Interviewer: The target is a probable GNAT family acetyltransferase from Flavobacterium branchiophilum.

Target sequence: MITLQKANRQDIKIIQDIAYKTWPSTYQNIISKAQIAFMLDAFYNDKTLTDNILNKNHHFVLAYEGEQCLGFGSYEFDYQNTQKTRIHKLYLLPNCQGKGIGQELLTYITNEALQQHNIGLHLNVNKYNQAVLFYKKQGFEITKEYDLEIGQGYLMEDYIMEKKI

Starting minibinder: SALRKELRKLKKLMDAILDYMGDNPNPDSGYILQSLIKAGDKAAVASFLANAARLQIAYAAYQKYKKRYDEIKEELGLGEDEDDDED

Predicted structure:
Amino acid sequence: MITLQKANRQDIKIIQDIAYKTWPSTYQNIISKAQIAFMLDAFYNDKTLTDNILNKNHHFVLAYEGEQCLGFGSYEFDYQNTQKTRIHKLYLLPNCQGKGIGQELLTYITNEALQQHNIGLHLNVNKYNQAVLFYKKQGFEITKEYDLEIGQGYLMEDYIMEKKI
Amino acid sequence: SALRKELRKLKKLMDAILDYMGDNPNPDSGYILQSLIKAGDKAAVASFLANAARLQIAYAAYQKYKKRYDEIKEELGLGEDEDDDED
Repeated sequence: MITLQKANRQDIKIIQDIAYKTWPSTYQNIISKAQIAFMLDAFYNDKTLTDNILNKNHHFVLAYEGEQCLGFGSYEFDYQNTQKTRIHKLYLLPNCQGKGIGQELLTYITNEALQQHNIGLHLNVNKYNQAVLFYKKQGFEITKEYDLEIGQGYLMEDYIMEKKI
Repeated sequence: SALRKELRKLKKLMDAILDYMGDNPNPDSGYILQSLIKAGDKAAVASFLANAARLQIAYAAYQKYKKRYDEIKEELGLGEDEDDDED
């Protein structure tokens, strides 16, 4: 019942609608309204999404149940000339978890990567995020630790996770 | 100039922070905290709160660097054009 569809520029609105409708309730009372507005504008405005698609070689796939879009993924082939496809986003609507949609999105991205002659999948995930467990179940391995210094004494600690395909 | 060097360094930091916050390959990112608490999933609650805290820290750092970045651009008389990372 889940169908996957590659997005084009006209589908940017669908991605925006998902983010703008769900982020306020997701982060309500945890992240300030000002920060939520900043993040939505920074990552999901028309210019940013258009630039991702046209100039940064980002591709999007949408997951549908009937006419309702339940989530999306975004990916980039041959990330930094490594012949690996980087997964940038994997987002599911609230209450859509447990339907196997994340696995179906990954299967779609894997097939796309194979068509582009990529040899693996690549992503960063914070080392304390439960997504690490999800990706291990999908056959990913931790290949490197990546620490991003974002200020004096602050480090964002990520794993680079990869899967050979 | 020294100000232009600082401007490029700030731009690289700001871009790295935005990329960090914007990359989200986490299939659980759409969860609602109250639903996780009701389900009794303590590990998921802890993971959600840690992610939110990291986003808050990243946002604060970005805002601090953006403020300094804008001050330098105004001092140099620059528009909204951005420097590249190359030298």

All structures and binding effects here are computed predictions, not measurements.

What does S29F+Y59Q do to the binder?

Designer: It is predicted to diminish binding greatly. Originally, binder Ser29 rests on target Tyr91, and binder Tyr59 on target Gln35 and Phe38. The candidate cannot be placed reliably, and neither mutation can be blamed alone.

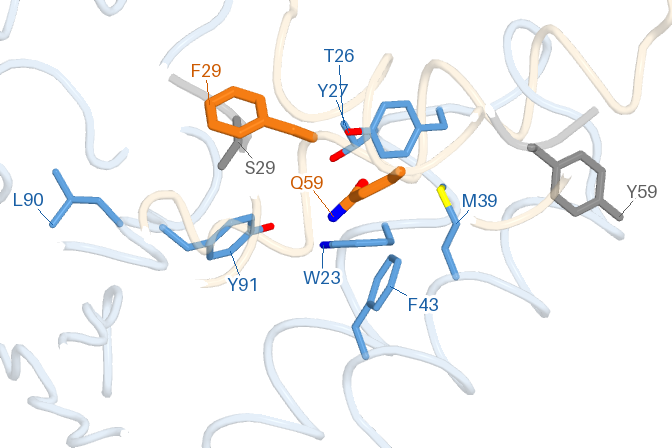
S29F+Y59Q on the earlier pose near target Tyr91 and Met39, with old side chains gray, new ones orange and target residues blue. In every panel, a dashed line is a polar contact in that particular model; a bond that most other predictions lack is treated as absent in the text.

Interviewer: And S35Q?

Designer: It comes out far behind in the prediction. Neither side chain holds a lasting target contact. The cost may be indirect, since binder Asn24 loses its backbone hydrogen bond with target Leu90 and the following loop repacks.

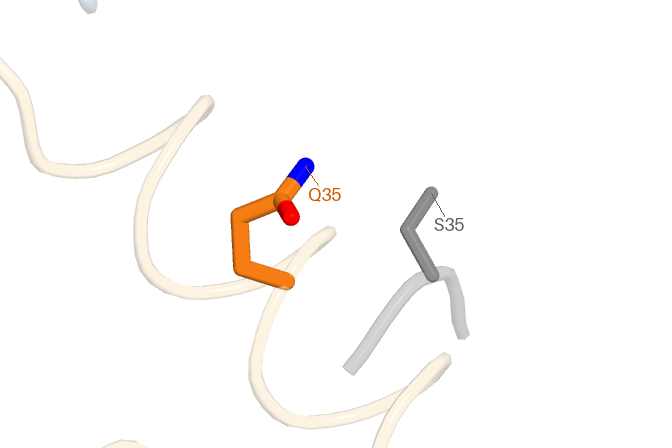
S35Q, with the old binder overlaid on the new pose.

Interviewer: What about Y31G?

Designer: That is predicted to be harmful. Binder Tyr31 lies against target Gln97, whereas glycine only grazes target Thr26. Removing the ring probably sacrifices packing and loosens the loop.

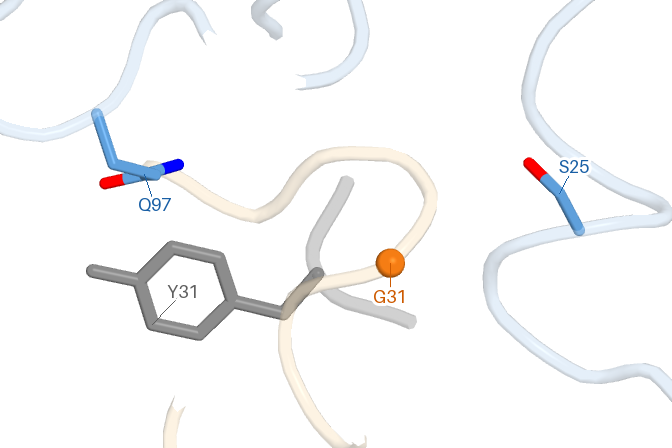
Y31G beside target Ser25 and Gln97.

Interviewer: How does A16K+P25S fare?

Designer: This candidate is expected to be a stronger binder and replaces the start as the incumbent. Where alanine hardly reached target Leu148, Lys16 packs against it and hydrogen-bonds to the backbone of target Glu149. Binder position 25 leaves target Leu123 and Tyr135 for Trp23, and its backbone now bonds to target Tyr27. The binder also shifts, and the credit cannot be divided between the mutations.

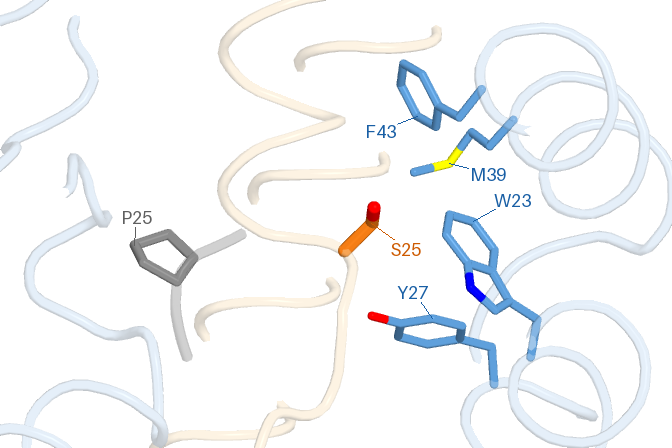
P25S near target Trp23 and Tyr27, with the old binder on the new pose.

Interviewer: What happens on adding N26V+A52V?

Designer: The pair is predicted to destabilize the complex severely. Binder position 26 trades packing on target Tyr91 for a backbone hydrogen bond to target Tyr27. Binder Val52 keeps alanine's contact with target Ile31 and adds Ile30. Binder Lys16 and Asn24 lose hydrogen bonds, however, which may outweigh the added hydrophobic contact.

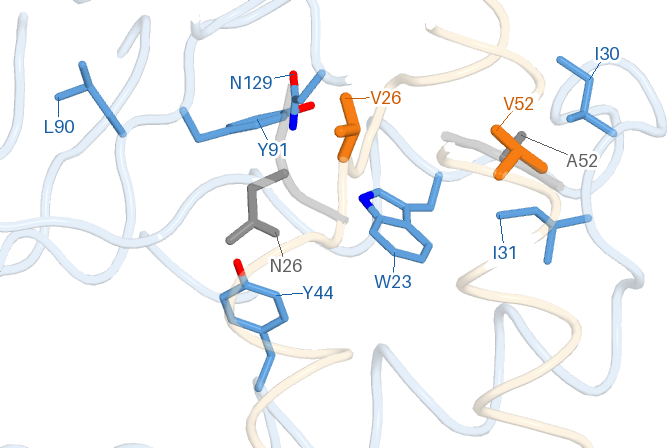
N26V+A52V with target Ile30, Ile31 and Tyr91.

Interviewer: And S25H+Y65W?

Designer: It comes out behind the incumbent in the prediction. Binder His25 keeps target Trp23 and bonds to Tyr44 instead of Tyr27. Binder Trp65 retains the hydrogen bond to target Ile150's backbone but loses tyrosine's packing on Gln152. Either larger side chain could be responsible.

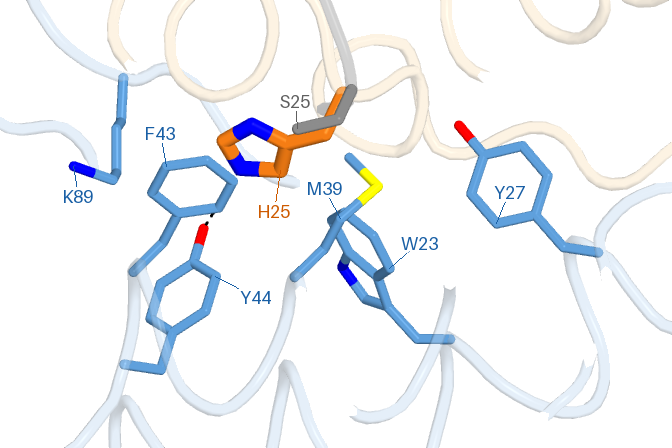
S25H among target Trp23, Tyr27 and Tyr44.

Interviewer: What does N26D do?

Designer: Binding is predicted to diminish sharply. Binder Asn26 sits against target Tyr91, but with aspartate no dependable arrangement emerges. Since their shapes are similar, the added charge or the missing amide donor is the likely cause.

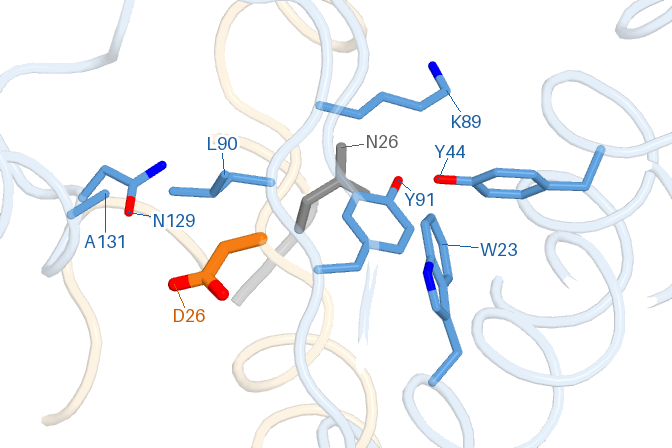
N26D on the earlier pose, near target Lys89 and Tyr91.

Interviewer: How about S29L?

Designer: It is predicted to be harmless, without displacing the incumbent. Binder Ser29 only brushes target Leu92 and Gln97, while leucine nestles against target Leu90, Ala131 and Phe134. That looks like a good hydrophobic match, so the contacts don't readily explain the lack of gain.

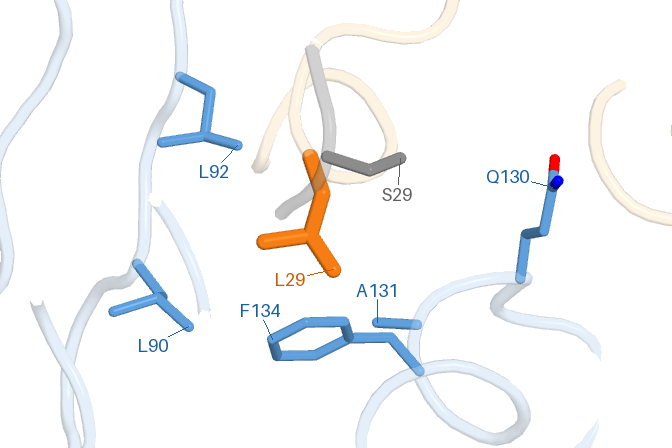
S29L with target Leu90, Ala131 and Phe134.

Interviewer: And I32S?

Designer: That is expected to be a much weaker binder. Binder Ile32 leans on target Thr26; serine finds no stable partner, and the binder sits differently. A nonpolar side chain may help position this loop.

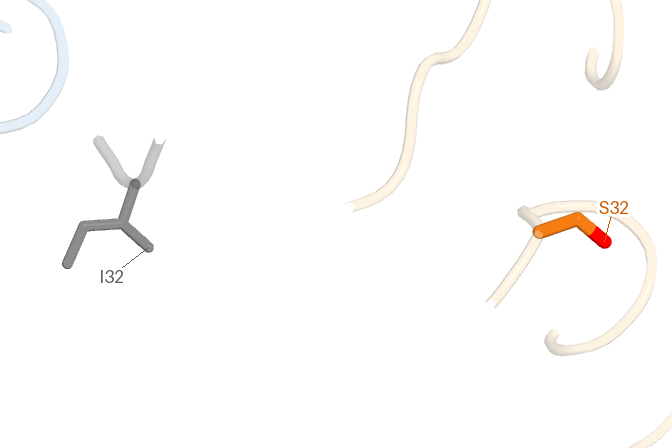
I32S, with the old binder superimposed on the new pose.

Interviewer: What about I32V?

Designer: It comes out about level in the prediction, so isoleucine stays. Valine scarcely reaches target Thr26, suggesting that branched, hydrophobic character matters more here than that particular contact.

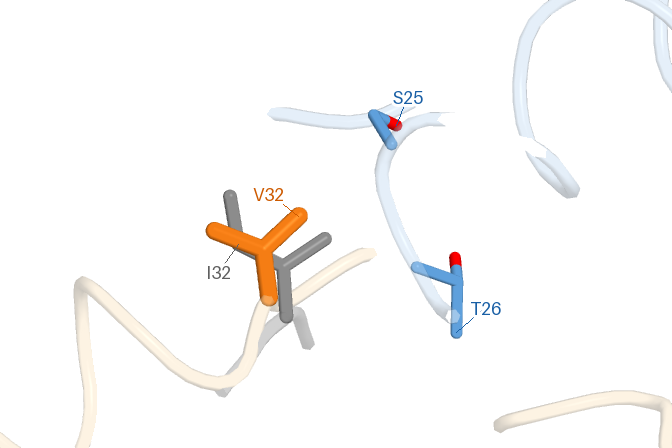
I32V beside target Ser25 and Thr26.

Interviewer: What follows from M21R?

Designer: It is predicted to be very harmful. Binder Met21 fits against target Met39 and Phe43, and the arginine candidate has no trustworthy placement. This hydrophobic patch probably cannot accommodate a charge.

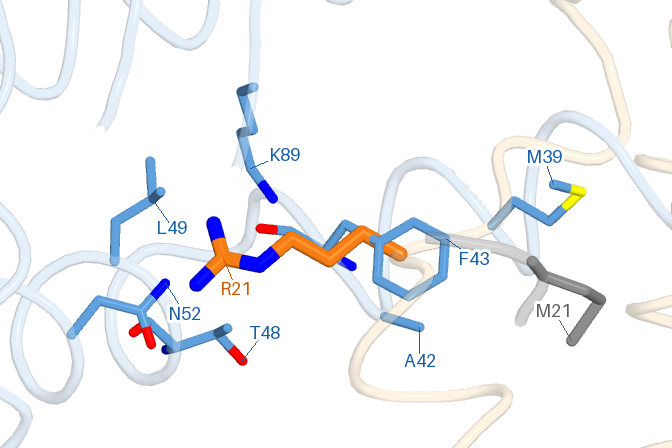
M21R on the earlier pose, near target Met39 and Phe43.

Interviewer: And N26L+R54I?

Designer: The prediction puts it far behind. Binder Leu26 keeps target Tyr91 and adds Trp23, Thr26 and Tyr27, while binder position 54 exchanges target Tyr128 and Met156 for Asn126. Binder Lys16, Tyr20 and Met21 all lose contacts, so the extra loop packing may come at the first helix's expense. Neither mutation is isolated.

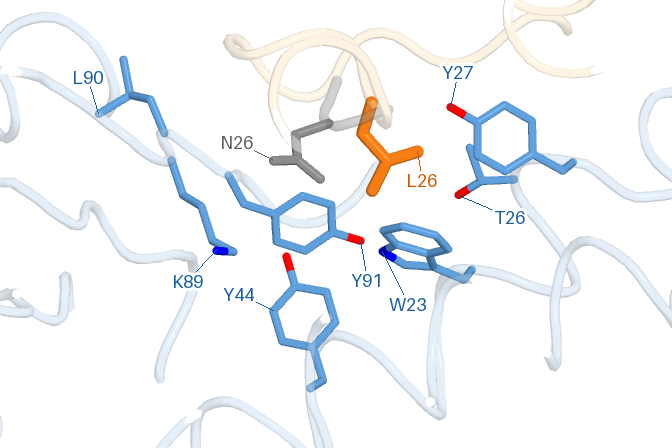
N26L among target Trp23, Thr26, Tyr27 and Tyr91.

Interviewer: How does Y59A do?

Designer: It is predicted to destabilize the complex greatly. Binder Tyr59 covers target Gln35 and Phe38, whereas alanine meets target Ile31. The binder shifts, and its Leu18 also leaves Phe38, suggesting that the ring braces the helices against this surface.

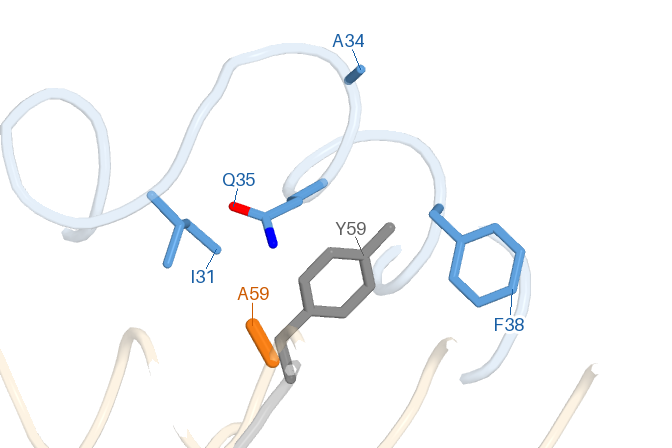
Y59A with target Ile31, Gln35 and Phe38.

Interviewer: What about I17W+P27T?

Designer: A far weaker binder is expected. In the incumbent, Ile17 touches target Ile150 and Pro27 touches target Thr26. The candidate has no reliable bound model, so crowding by tryptophan and a changed loop shape both remain guesses.

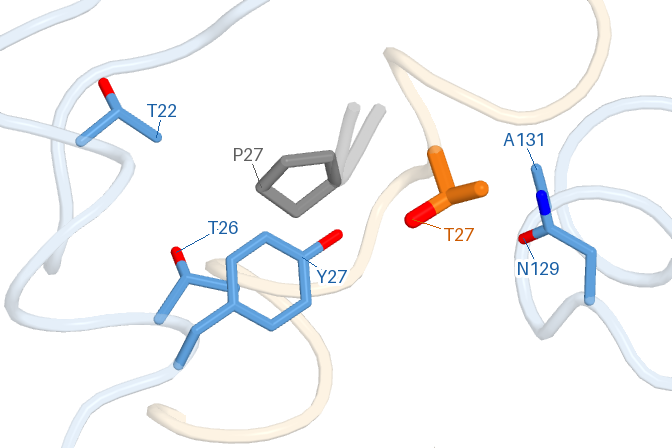
P27T on the earlier pose, near target Thr26 and Tyr27.

Interviewer: And L18M?

Designer: Predicted binding is essentially unchanged, and leucine stays. Methionine preserves the contact with target Phe38 and also reaches Phe43. Either hydrophobic side chain seems to suit this aromatic patch.

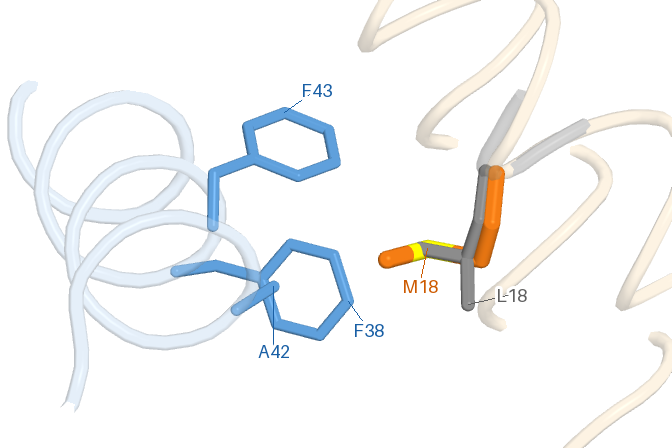
L18M beside target Phe38 and Phe43.

Interviewer: What does P27H do?

Designer: It is predicted to boost binding and joins the incumbent. Proline lay against target Thr26; histidine instead settles among target Ile87, Lys89, Val125 and Tyr135, hydrogen-bonding to that tyrosine. Binder Asn26 also gains a backbone bond with target Leu90. A ring that both packs and bonds may suit this partly polar site, and removing proline may let the loop rearrange.

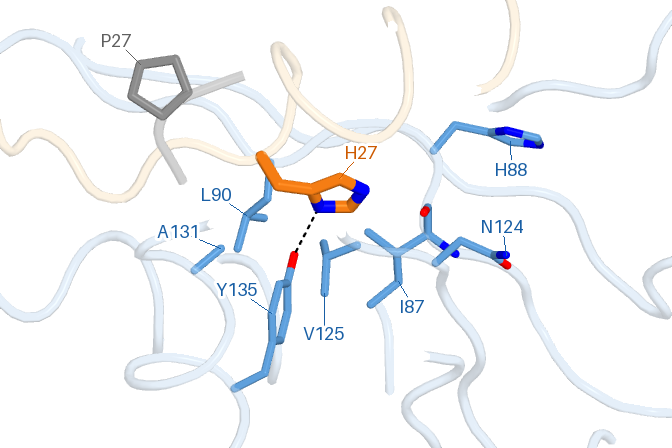
P27H near target Ile87, Val125 and Tyr135, with the old binder on the new pose.

Interviewer: And L55Y?

Designer: It comes out far behind in the prediction. Like binder Leu55, tyrosine contacts target Tyr27, Gln35 and Met39, but both it and binder Ala52 lose target Ile31. The larger, more polar side chain probably fits this hydrophobic site poorly.

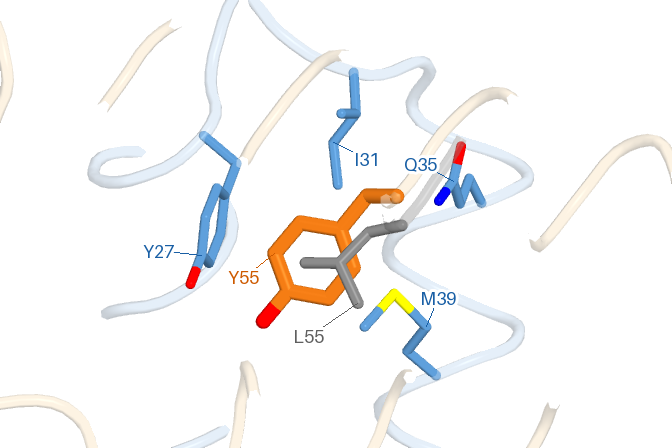
L55Y among target Tyr27, Ile31, Gln35 and Met39.

Interviewer: Which design is best overall?

Designer: The one carrying A16K+P25S+P27H, which is expected to be a stronger binder than the start and has a confidently modelled interface.

Final sequence: SALRKELRKLKKLMDKILDYMGDNSNHDSGYILQSLIKAGDKAAVASFLANAARLQIAYAAYQKYKKRYDEIKEELGLGEDEDDDED

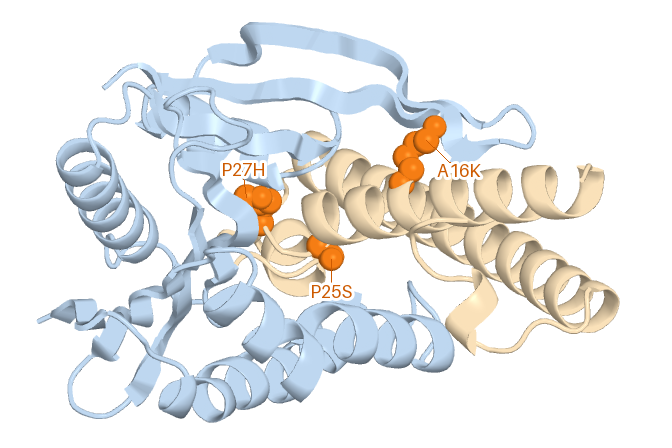
The final complex, with the target pale blue, the binder pale orange and the A16K+P25S+P27H side chains as orange spheres.

Interviewer: What does this target want from a binder?

Designer: The predictions favor hydrophobic packing from the binder's helices: Met21 on target Met39 and Phe43, Leu55 on target Tyr27, Ile31 and Met39, and Tyr59 on target Gln35 and Phe38. Binder position 18 takes leucine or methionine.

In the binder's loop, they favor Asn26 bonding to target Tyr44 and Leu90, His27 bonding to target Tyr135, Tyr31 against target Gln97, and isoleucine or valine at 32. Binder Lys16 and Ser25 are supported only as a pair.

They argue against arginine at binder position 21, aspartate at 26, glutamine at 35, tyrosine at 55, and very small residues at 31, 32 or 59. Added contact alone does not ensure better predicted binding, so a new side chain is best judged alongside what its neighbors lose.